# Fitting a nanobody to Rpo5

A surface that mixes oily side chains, charges and exposed backbone poses a chemical problem: a binder must cover the nonpolar parts while compensating polar groups for the water they lose. Here that surface belongs to DNA-directed RNA polymerase subunit Rpo5 from Nitrosopumilus maritimus, and the binder is a nanobody (VHH). All structures and effects on binding are computed, so they are plausible estimates rather than measurements.

Target sequence: MATKKNQILVPDHIYVPKHEIISKTEAEEVLKKYNCKPTELPLIFVNDPAILGLGVKPGDMIKITRKSPTAGEGLYYRYVVEV

Starting nanobody: EVQLVESGGRLVRTGGSLRLSCAASGFIFSFYTMGWFRQAPGKEREVVAAIQPMFPNTWHADSVKGRFTISRDNAKNTVYLQMNSLKPEDTAVYYCAATQFDRFSEEYAKYWGQGTQVTVSS

Predicted structure:
Amino acid sequence: MATKKNQILVPDHIYVPKHEIISKTEAEEVLKKYNCKPTELPLIFVNDPAILGLGVKPGDMIKITRKSPTAGEGLYYRYVVEV
Amino acid sequence: EVQLVESGGRLVRTGGSLRLSCAASGFIFSFYTMGWFRQAPGKEREVVAAIQPMFPNTWHADSVKGRFTISRDNAKNTVYLQMNSLKPEDTAVYYCAATQFDRFSEEYAKYWGQGTQVTVSS
């Protein structure tokens, strides 16, 4: 776990986007879409406050959704890893 | 092979402006939080600014807030640092760095550039 003194960016504090676990089938489609391994995706620690209430475990994939005023709905994914 | 290549560092006068660029290759740029560190002679390296890949939340150190602006262009795989109202205290080597996490710190930075020198003269 990183020391908090060196943690500079805490995203989504002002505008908390929706975080949700996606199914294994949807996760496989994401990996095919980007032609990547899970560990090449954006990552999130299992203990991240944004996902604590979701009951996630390492190996799950999280979909993050936020409406953009100019581009409509924006979404991306994070792969859950242990600290 | 991953590369981060900084450019744009040079000598400028106090009060001047400068834009740094960092061109990235070898990884999926749109998945990474990008940012800048700097290290002045005899000082510890410090985080200057960071920008998330989506909904781009940005963060700037208090010492540069209001003067520096980080931005990114995912189509060009490039992150920028616009530096205005430069002071002699801004003199440093500026390093581009990348992480897959939404936290930007020296501990979590996975890839590093070679650095570009910025010198601000009186």
């Amino acid at each position: 776990m990183a020391t908090k003194k060196n943690q500079i960016l805490v995203p989504d504090h002002i505008y908390v986007p929706k975080h949700e676990i996606i199914s294994k089938t949807e996760a496989e489609e994401v990996l095919k879409k980007y032609n990547c391994k899970p560990t090449e995706l954006p990552l999130i620690f299992v203990n991240d406050p944004a996902i604590l209430g979701l009951g996630v475990k390492p190996g799950d994939m999280i979909k993050i959704t936020r409406k953009s005023p100019t581009a409509g709905e924006g979404l991306y994914y994070r792969y859950v890893v242990e600290v | 092979e991953v590369q981060l290549v900084e450019s744009g560092g040079r000598l400028v006068r106090t009060g001047g402006s400068l834009r740094l660029s960092c061109a990235a290759s070898g990884f999926i740029f749109s998945f990474y939080t990008m940012g800048w560190f700097r290290q002045a002679p005899g000082k510890e390296r410090e985080v200057v600014a960071a920008i998330q890949p989506m909904f781009p939340n940005t963060w700037h150190a208090d010492s540069v807030k209001g003067r520096f602006t980080i931005s990114r262009d995912n189509a060009k795989n490039t992150v920028y640092l616009q530096m205005n109202s430069l002071k002699p205290e801004d003199t440093a080597v500026y390093y581009c760095a990348a992480t897959q996490f939404d936290r930007f710190s020296e501990e979590y930075a996975k890839y590093w550039g070679q650095g570009t020198q910025v010198t601000v003269s009186s």

Numbering is sequential along each chain, not by an antibody scheme. Mutations are always in the nanobody, whose binding loops are CDR1, CDR2 and CDR3.

## Trial 1

Q: What does F55Y+F101L, in CDR2 and CDR3, do to the starting design?

A: Predicted binding is about the same, so the start remains the running best. Phe55 rests against target Arg66, Gly74 and Tyr76, whereas Tyr55 only grazes Arg66 and Tyr76. The smaller Leu101 keeps target Leu43 and Phe45 but loses Val81. The pose shifts, and new packing by binder Met54 may compensate.

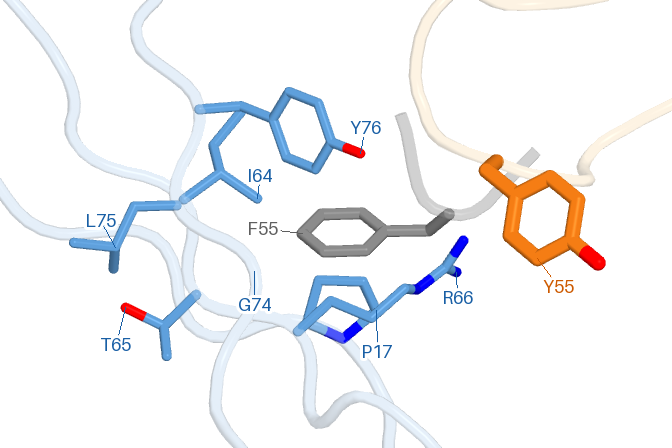
F55Y, with the old side chain gray, the new one orange, and target residues including Arg66 and Tyr76 blue. Each close-up shows one of several predicted models, with close polar atoms joined by dashes; some don't hold up in repeat predictions, and the text doesn't count them.

## Trial 2

Q: How does Q52F+Q100R, in CDR2 and CDR3, fare?

A: It brings a large predicted loss and is dropped. Beforehand, Gln52 touches target Leu9, while the Gln100 side chain hydrogen-bonds to the backbone of target Thr39, Glu40 and Leu41. The mutant cannot be placed reliably. Arginine may be too long for that polar niche, although Phe52 could also contribute.

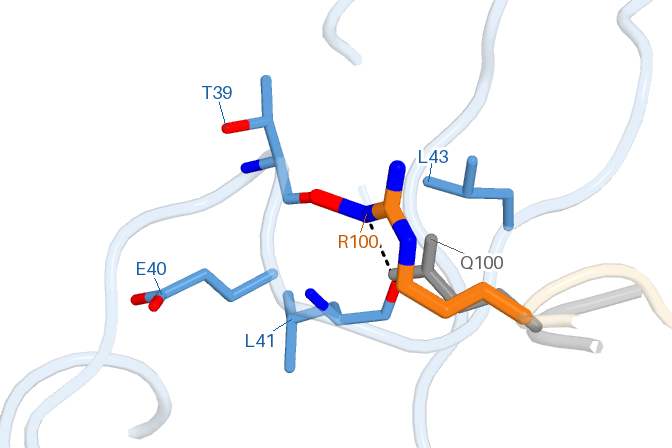
Q100R beside target Thr39, Glu40, Leu41 and Leu43.

## Trial 3

Q: What follows from F31L in CDR1?

A: The mutation is computed to be roughly neutral and is not kept. Like phenylalanine, leucine lies against target Tyr34, Leu41 and Pro42, though the pose moves. A smaller hydrophobic group seems sufficient in this background.

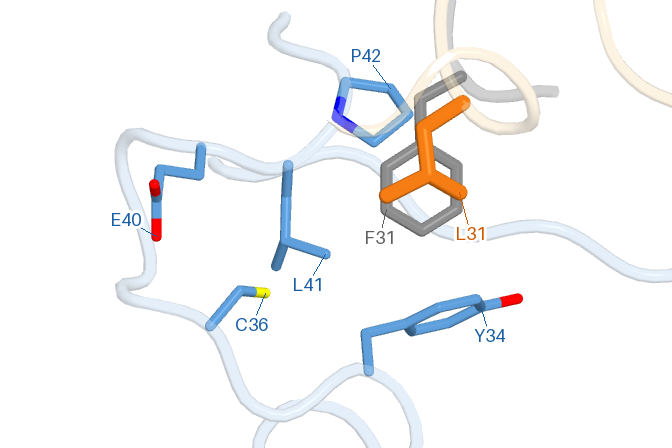
F31L among target Tyr34, Leu41 and Pro42.

## Trial 4

Q: What is the effect of D102E+Y108L in CDR3?

A: The pair is computed to be favorable and gives the new running best. Glu102, like the aspartate before it, sits near the similarly charged target Asp48. Leu108 retains tyrosine's contact with target Phe45 and adds Gln7, while binder Phe101 gains target Ile44. Improved packing is a likelier explanation than charge relief, but neither mutation is tested alone.

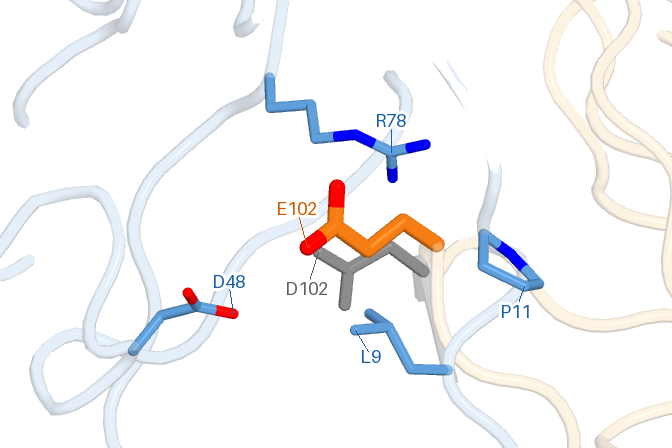
D102E near target Asp48 and Arg78.

## Trial 5

Q: Does R103L in CDR3 alter predicted binding?

A: Hardly at all, and arginine stays. Leucine preserves the contact with target Leu9 but gives up a salt bridge to target Asp48. That bridge may be worth little, or a new one between binder Glu44 and target Lys5 may offset it.

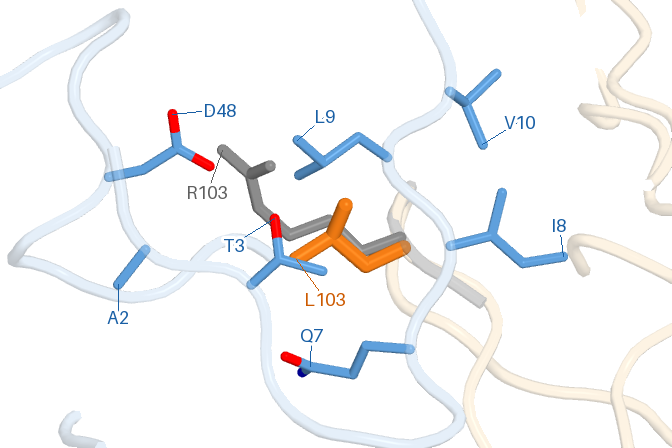
R103L with target Gln7, Leu9 and Asp48.

## Trial 6

Q: What does F31L do in the present running best?

A: This variant is predicted to bind worse, so Phe31 stays. The ring now touches target Tyr34, Glu40, Leu41 and Pro42, of which leucine reaches only Tyr34 and Pro42. In trial 3 leucine keeps all the ring's partners, suggesting that the cost arises when part of the patch goes uncovered.

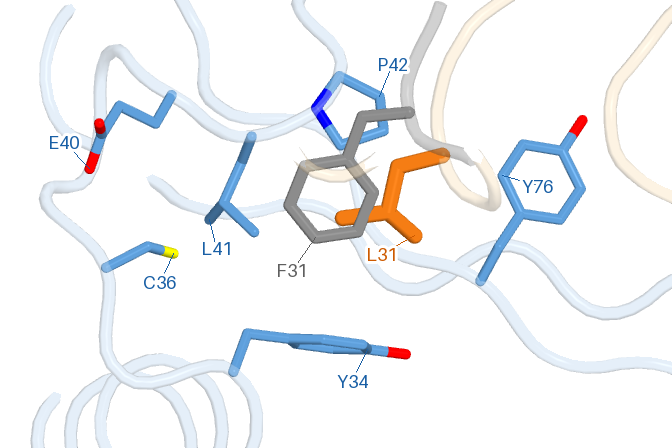
F31L with target Tyr34, Glu40, Leu41 and Pro42.

## Trial 7

Q: How does the design respond to T58H in CDR2?

A: There is no clear predicted change, and the mutation is set aside. Threonine only brushes target Val10, while His58, in a shifted pose, forms a backbone hydrogen bond with target Leu9. That bond does not use the histidine ring, and binder Phe55 meanwhile loses target Tyr76.

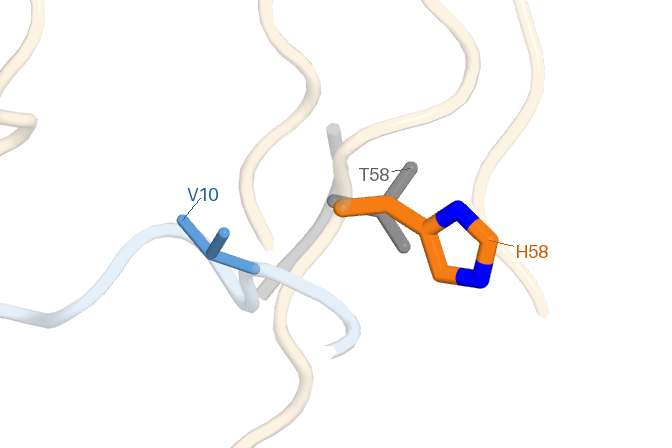
T58H next to target Val10.

## Trial 8

Q: What comes of Q52D+N57D+E102P, spanning CDR2 and CDR3?

A: The result is a predicted gain, and all three enter the running best. Asp52 gives up glutamine's packing and hydrogen bond with target Val10. Asp57 keeps asparagine's contact with target Pro11, adding a hydrogen bond to the backbone of target Asp12 and a salt bridge with target Arg66. Pro102 removes a negative charge near target Asp48 and settles against target Ile44 and Arg78. Better charge matching plausibly helps, though this trial cannot divide the credit.

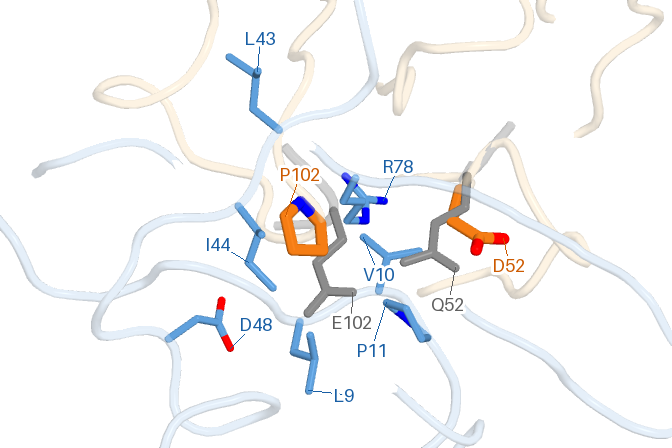
E102P and Q52D with target Val10, Ile44, Asp48 and Arg78.

## Trial 9

Q: Where does D57M+P102Y+L108V leave the design?

A: It is predicted to bind far worse, and the running best stands. The pose shifts, and Met57 lies against target His13 and Pro17, without aspartate's salt bridge or hydrogen bond. Tyr102 still meets target Ile44 and Arg78, and Val108 still meets target Phe45. The lost polar bonds are one possible cause, and tyrosine's bulk is another.

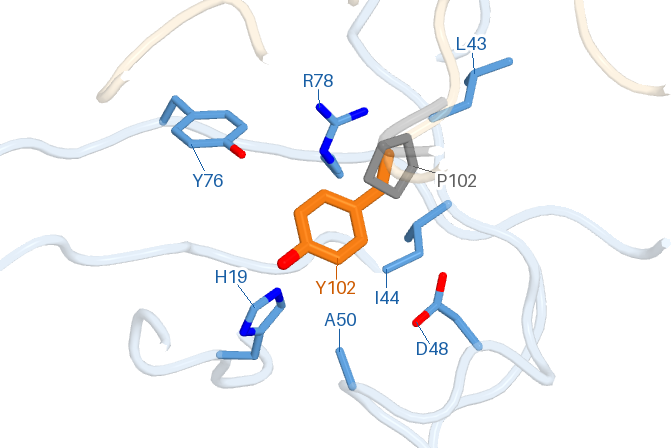
P102Y among target Leu43, Ile44 and Arg78.

## Trial 10

Q: What happens with D52V+Q100S+P102L?

A: The combination is computed to be strongly unfavorable and is discarded. No dependable complex emerges. Asp52 has no steady partner to lose, but serine is probably too short for glutamine's hydrogen bonds to the target backbone, and leucine lacks proline's restraint on the loop. Their separate effects are unresolved.

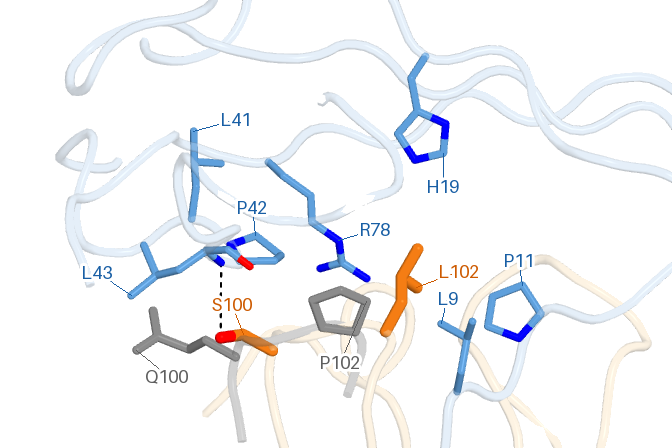
Q100S and P102L near target Leu41, Leu43 and Arg78.

## Trial 11

Q: How does F55Q in CDR2 compare with the running best?

A: The two are about level in predicted binding, so Phe55 remains. The ring touches target Pro17 and Arg66, while glutamine touches Arg66 and Ala71. Contact with that arginine apparently needs no aromatic group.

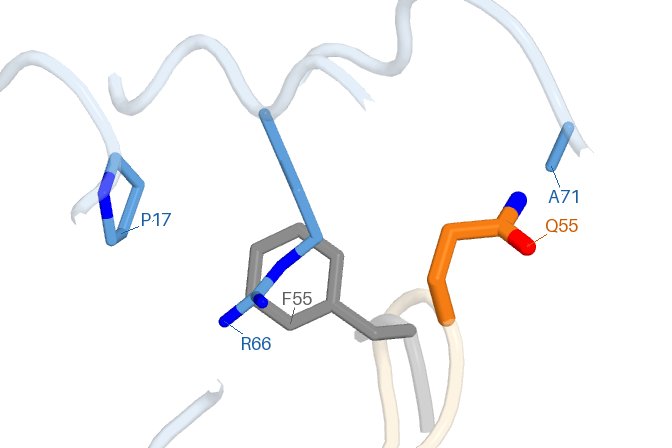
F55Q with target Pro17, Arg66 and Ala71.

## Trial 12

Q: What does L108N in CDR3 change?

A: Predicted binding barely moves, and leucine is retained. Leu108 leans on target Phe45, which the polar asparagine scarcely reaches. The pose shifts and binder Trp59 and Lys65 meet the target's N-terminus, perhaps masking the loss of packing.

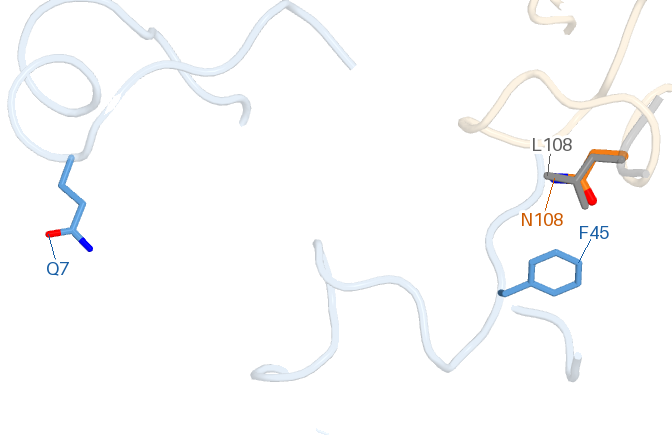
L108N beside target Gln7 and Phe45.

## Trial 13

Q: What is the result of P102E on its own?

A: It is a predicted loss, so proline stays. Glutamate trades proline's contacts with target Ile44 and Arg78 for Leu9, Pro11 and a backbone hydrogen bond with Val10. It also returns a negative charge to the neighborhood of target Asp48. This isolates a preference for proline over glutamate, probably reflecting less repulsion, a stiffer loop or both.

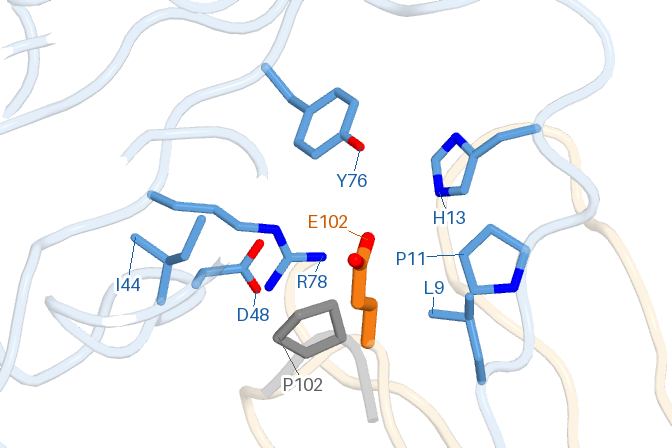
P102E with target Leu9, Pro11, Asp48 and Arg78.

## Trial 14

Q: How does P53S+M54G+F101A, in CDR2 and CDR3, turn out?

A: A large predicted loss rules it out. In a shifted pose, Ser53 replaces proline's packing against target Tyr76 with hydrogen bonds to Tyr76 and Arg78. Gly54 loses most of methionine's contact with target Ile64 and Tyr76. Ala101 only skims the strand surface where phenylalanine covers target Leu43, Ile44, Phe45 and Val81. The new polar bonds seem unable to repay so much lost hydrophobic burial, though no single mutation can be blamed.

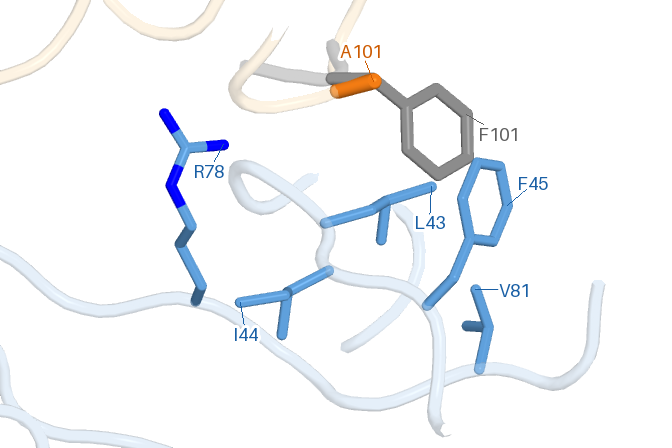
F101A facing target Leu43, Ile44, Phe45 and Val81.

## Trial 15

Q: What does M54F in CDR2 do?

A: It gives a slight predicted gain and joins the running best. Methionine touches target Ile64 and Tyr76, whereas phenylalanine touches Pro42 and Tyr76. Binder Phe55 also regains that tyrosine as binder Pro53 loses it. A flat, rigid ring may fit a little better against the target's proline and tyrosine rings.

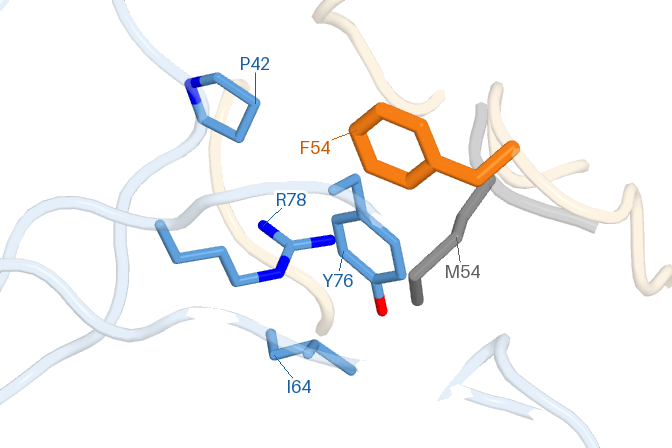
M54F among target Pro42, Ile64 and Tyr76.

## Trial 16

Q: With Phe54 next door in the binder, how does F55Q fare?

A: It is computed to make little difference and is not adopted. Glutamine keeps the ring's contact with target Arg66 but loses Tyr76. Binder Phe54 may already cover that tyrosine adequately.

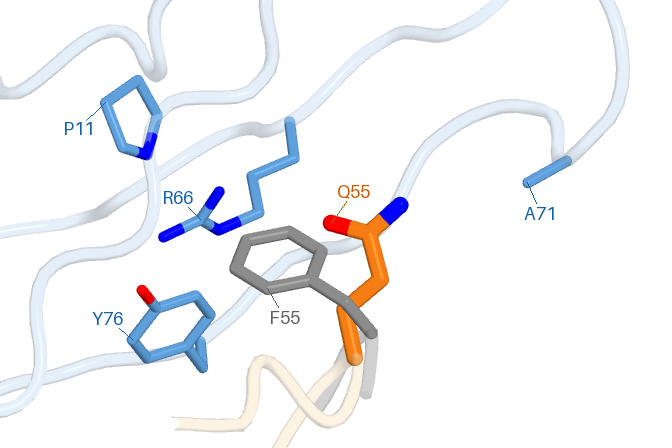
F55Q near target Arg66 and Tyr76.

## Trial 17

Q: What is the effect of F31W in CDR1?

A: The variant is predicted to bind about equally well, and Phe31 is kept. Tryptophan holds on to target Tyr34, Leu41 and Pro42 and adds Cys36 and Glu40. However, binder Asp57 loses its salt bridge to target Arg66, which may cancel any benefit from the broader ring.

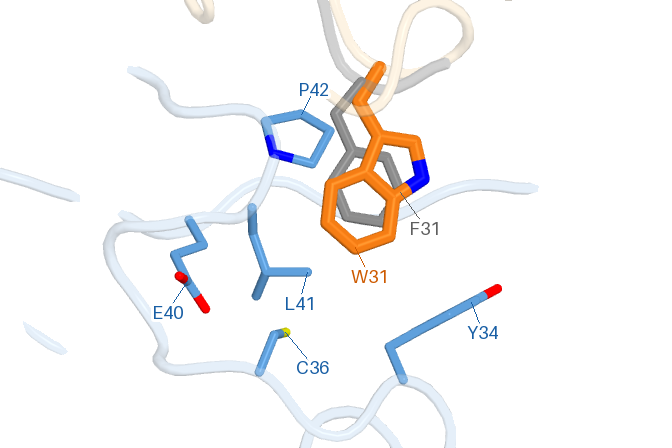
F31W with target Tyr34, Cys36, Glu40, Leu41 and Pro42.

## Trial 18

Q: What follows from F55Q+S105T, in CDR2 and CDR3?

A: Neither a clear gain nor a loss is predicted, leaving the running best unchanged. As the pose moves, Gln55 keeps target Arg66, exchanges Tyr76 for Ser68 and hydrogen-bonds to the backbone of Lys67. Thr105 touches target Asn6 where serine touches Gln7. These look like roughly even trades.

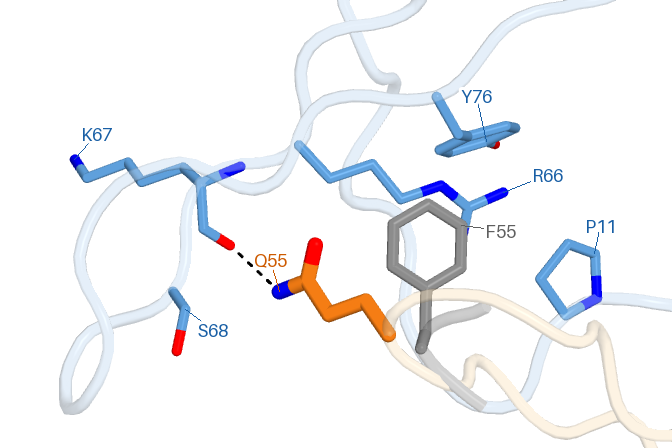
F55Q beside target Arg66, Lys67, Ser68 and Tyr76.

## Trial 19

Q: How does T33Y+Q100V+L108Y, in CDR1 and CDR3, compare?

A: It is computed to be highly unfavorable and is not carried forward. In the running best, Thr33 touches target Val10, Leu108 touches target Gln7 and Phe45, and Gln100 bonds to the target backbone. The mutant has no trustworthy placement. Valine's side chain cannot form hydrogen bonds, making it a likely contributor, but either tyrosine may add to the cost.

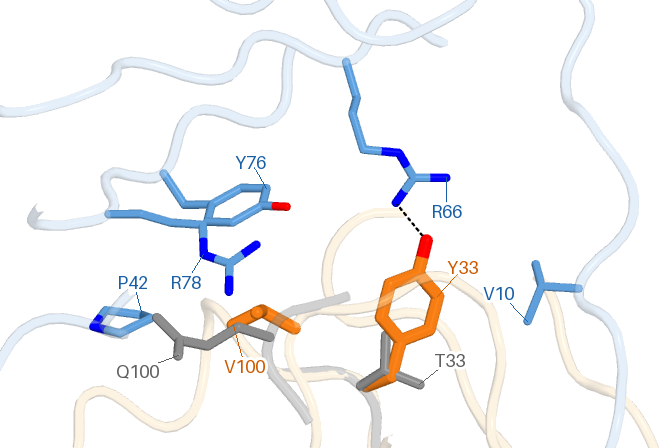
Q100V and T33Y near target Val10, Pro42 and Arg78, with the old binder laid onto the new pose.

## The overall best and what Rpo5 wants

The best design is that of trial 15. It differs from the start by Q52D+M54F+N57D+D102P+Y108L and is predicted to bind far better.

Final sequence: EVQLVESGGRLVRTGGSLRLSCAASGFIFSFYTMGWFRQAPGKEREVVAAIDPFFPDTWHADSVKGRFTISRDNAKNTVYLQMNSLKPEDTAVYYCAATQFPRFSEELAKYWGQGTQVTVSS

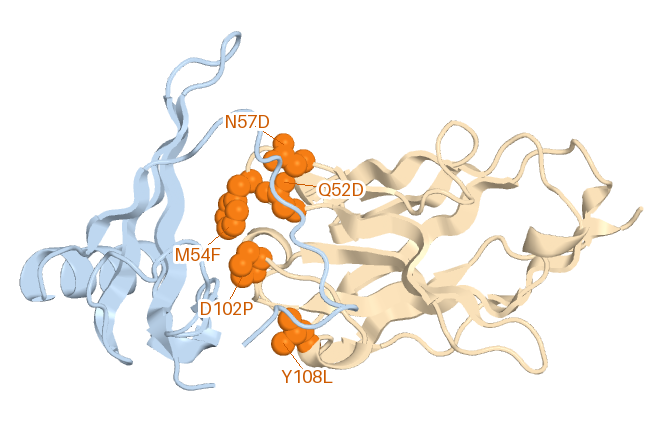
The whole final complex, with the target pale blue, the binder pale orange and side chains that differ from the start as orange spheres.

The predictions favor a CDR3 that pairs with the target's backbone and covers its hydrophobic strand. Binder Gln100 offers its amide to the backbone of target Thr39, Glu40 and Leu41, while its own backbone bonds to target Leu43 and Arg78. Position 101 appears to want a sizable hydrophobic group over target Leu43 and Phe45. At 102, proline is preferred to glutamate near target Asp48.

Around this core, the predictions favor an aromatic ring at binder position 31 against target Tyr34, Leu41 and Pro42, and slightly favor phenylalanine at 54 against target Pro42 and Tyr76. Binder Asp57 complements target Arg66, although its contribution is never isolated. Binder positions 55, 58, 103 and 108 are more forgiving, each accepting a quite different side chain with little predicted change.

The changes to avoid are an acid at 102, shrinking 54 and 101 together, and replacing Gln100. Every variant lacking that glutamine is predicted to bind far worse, though each also carries other mutations.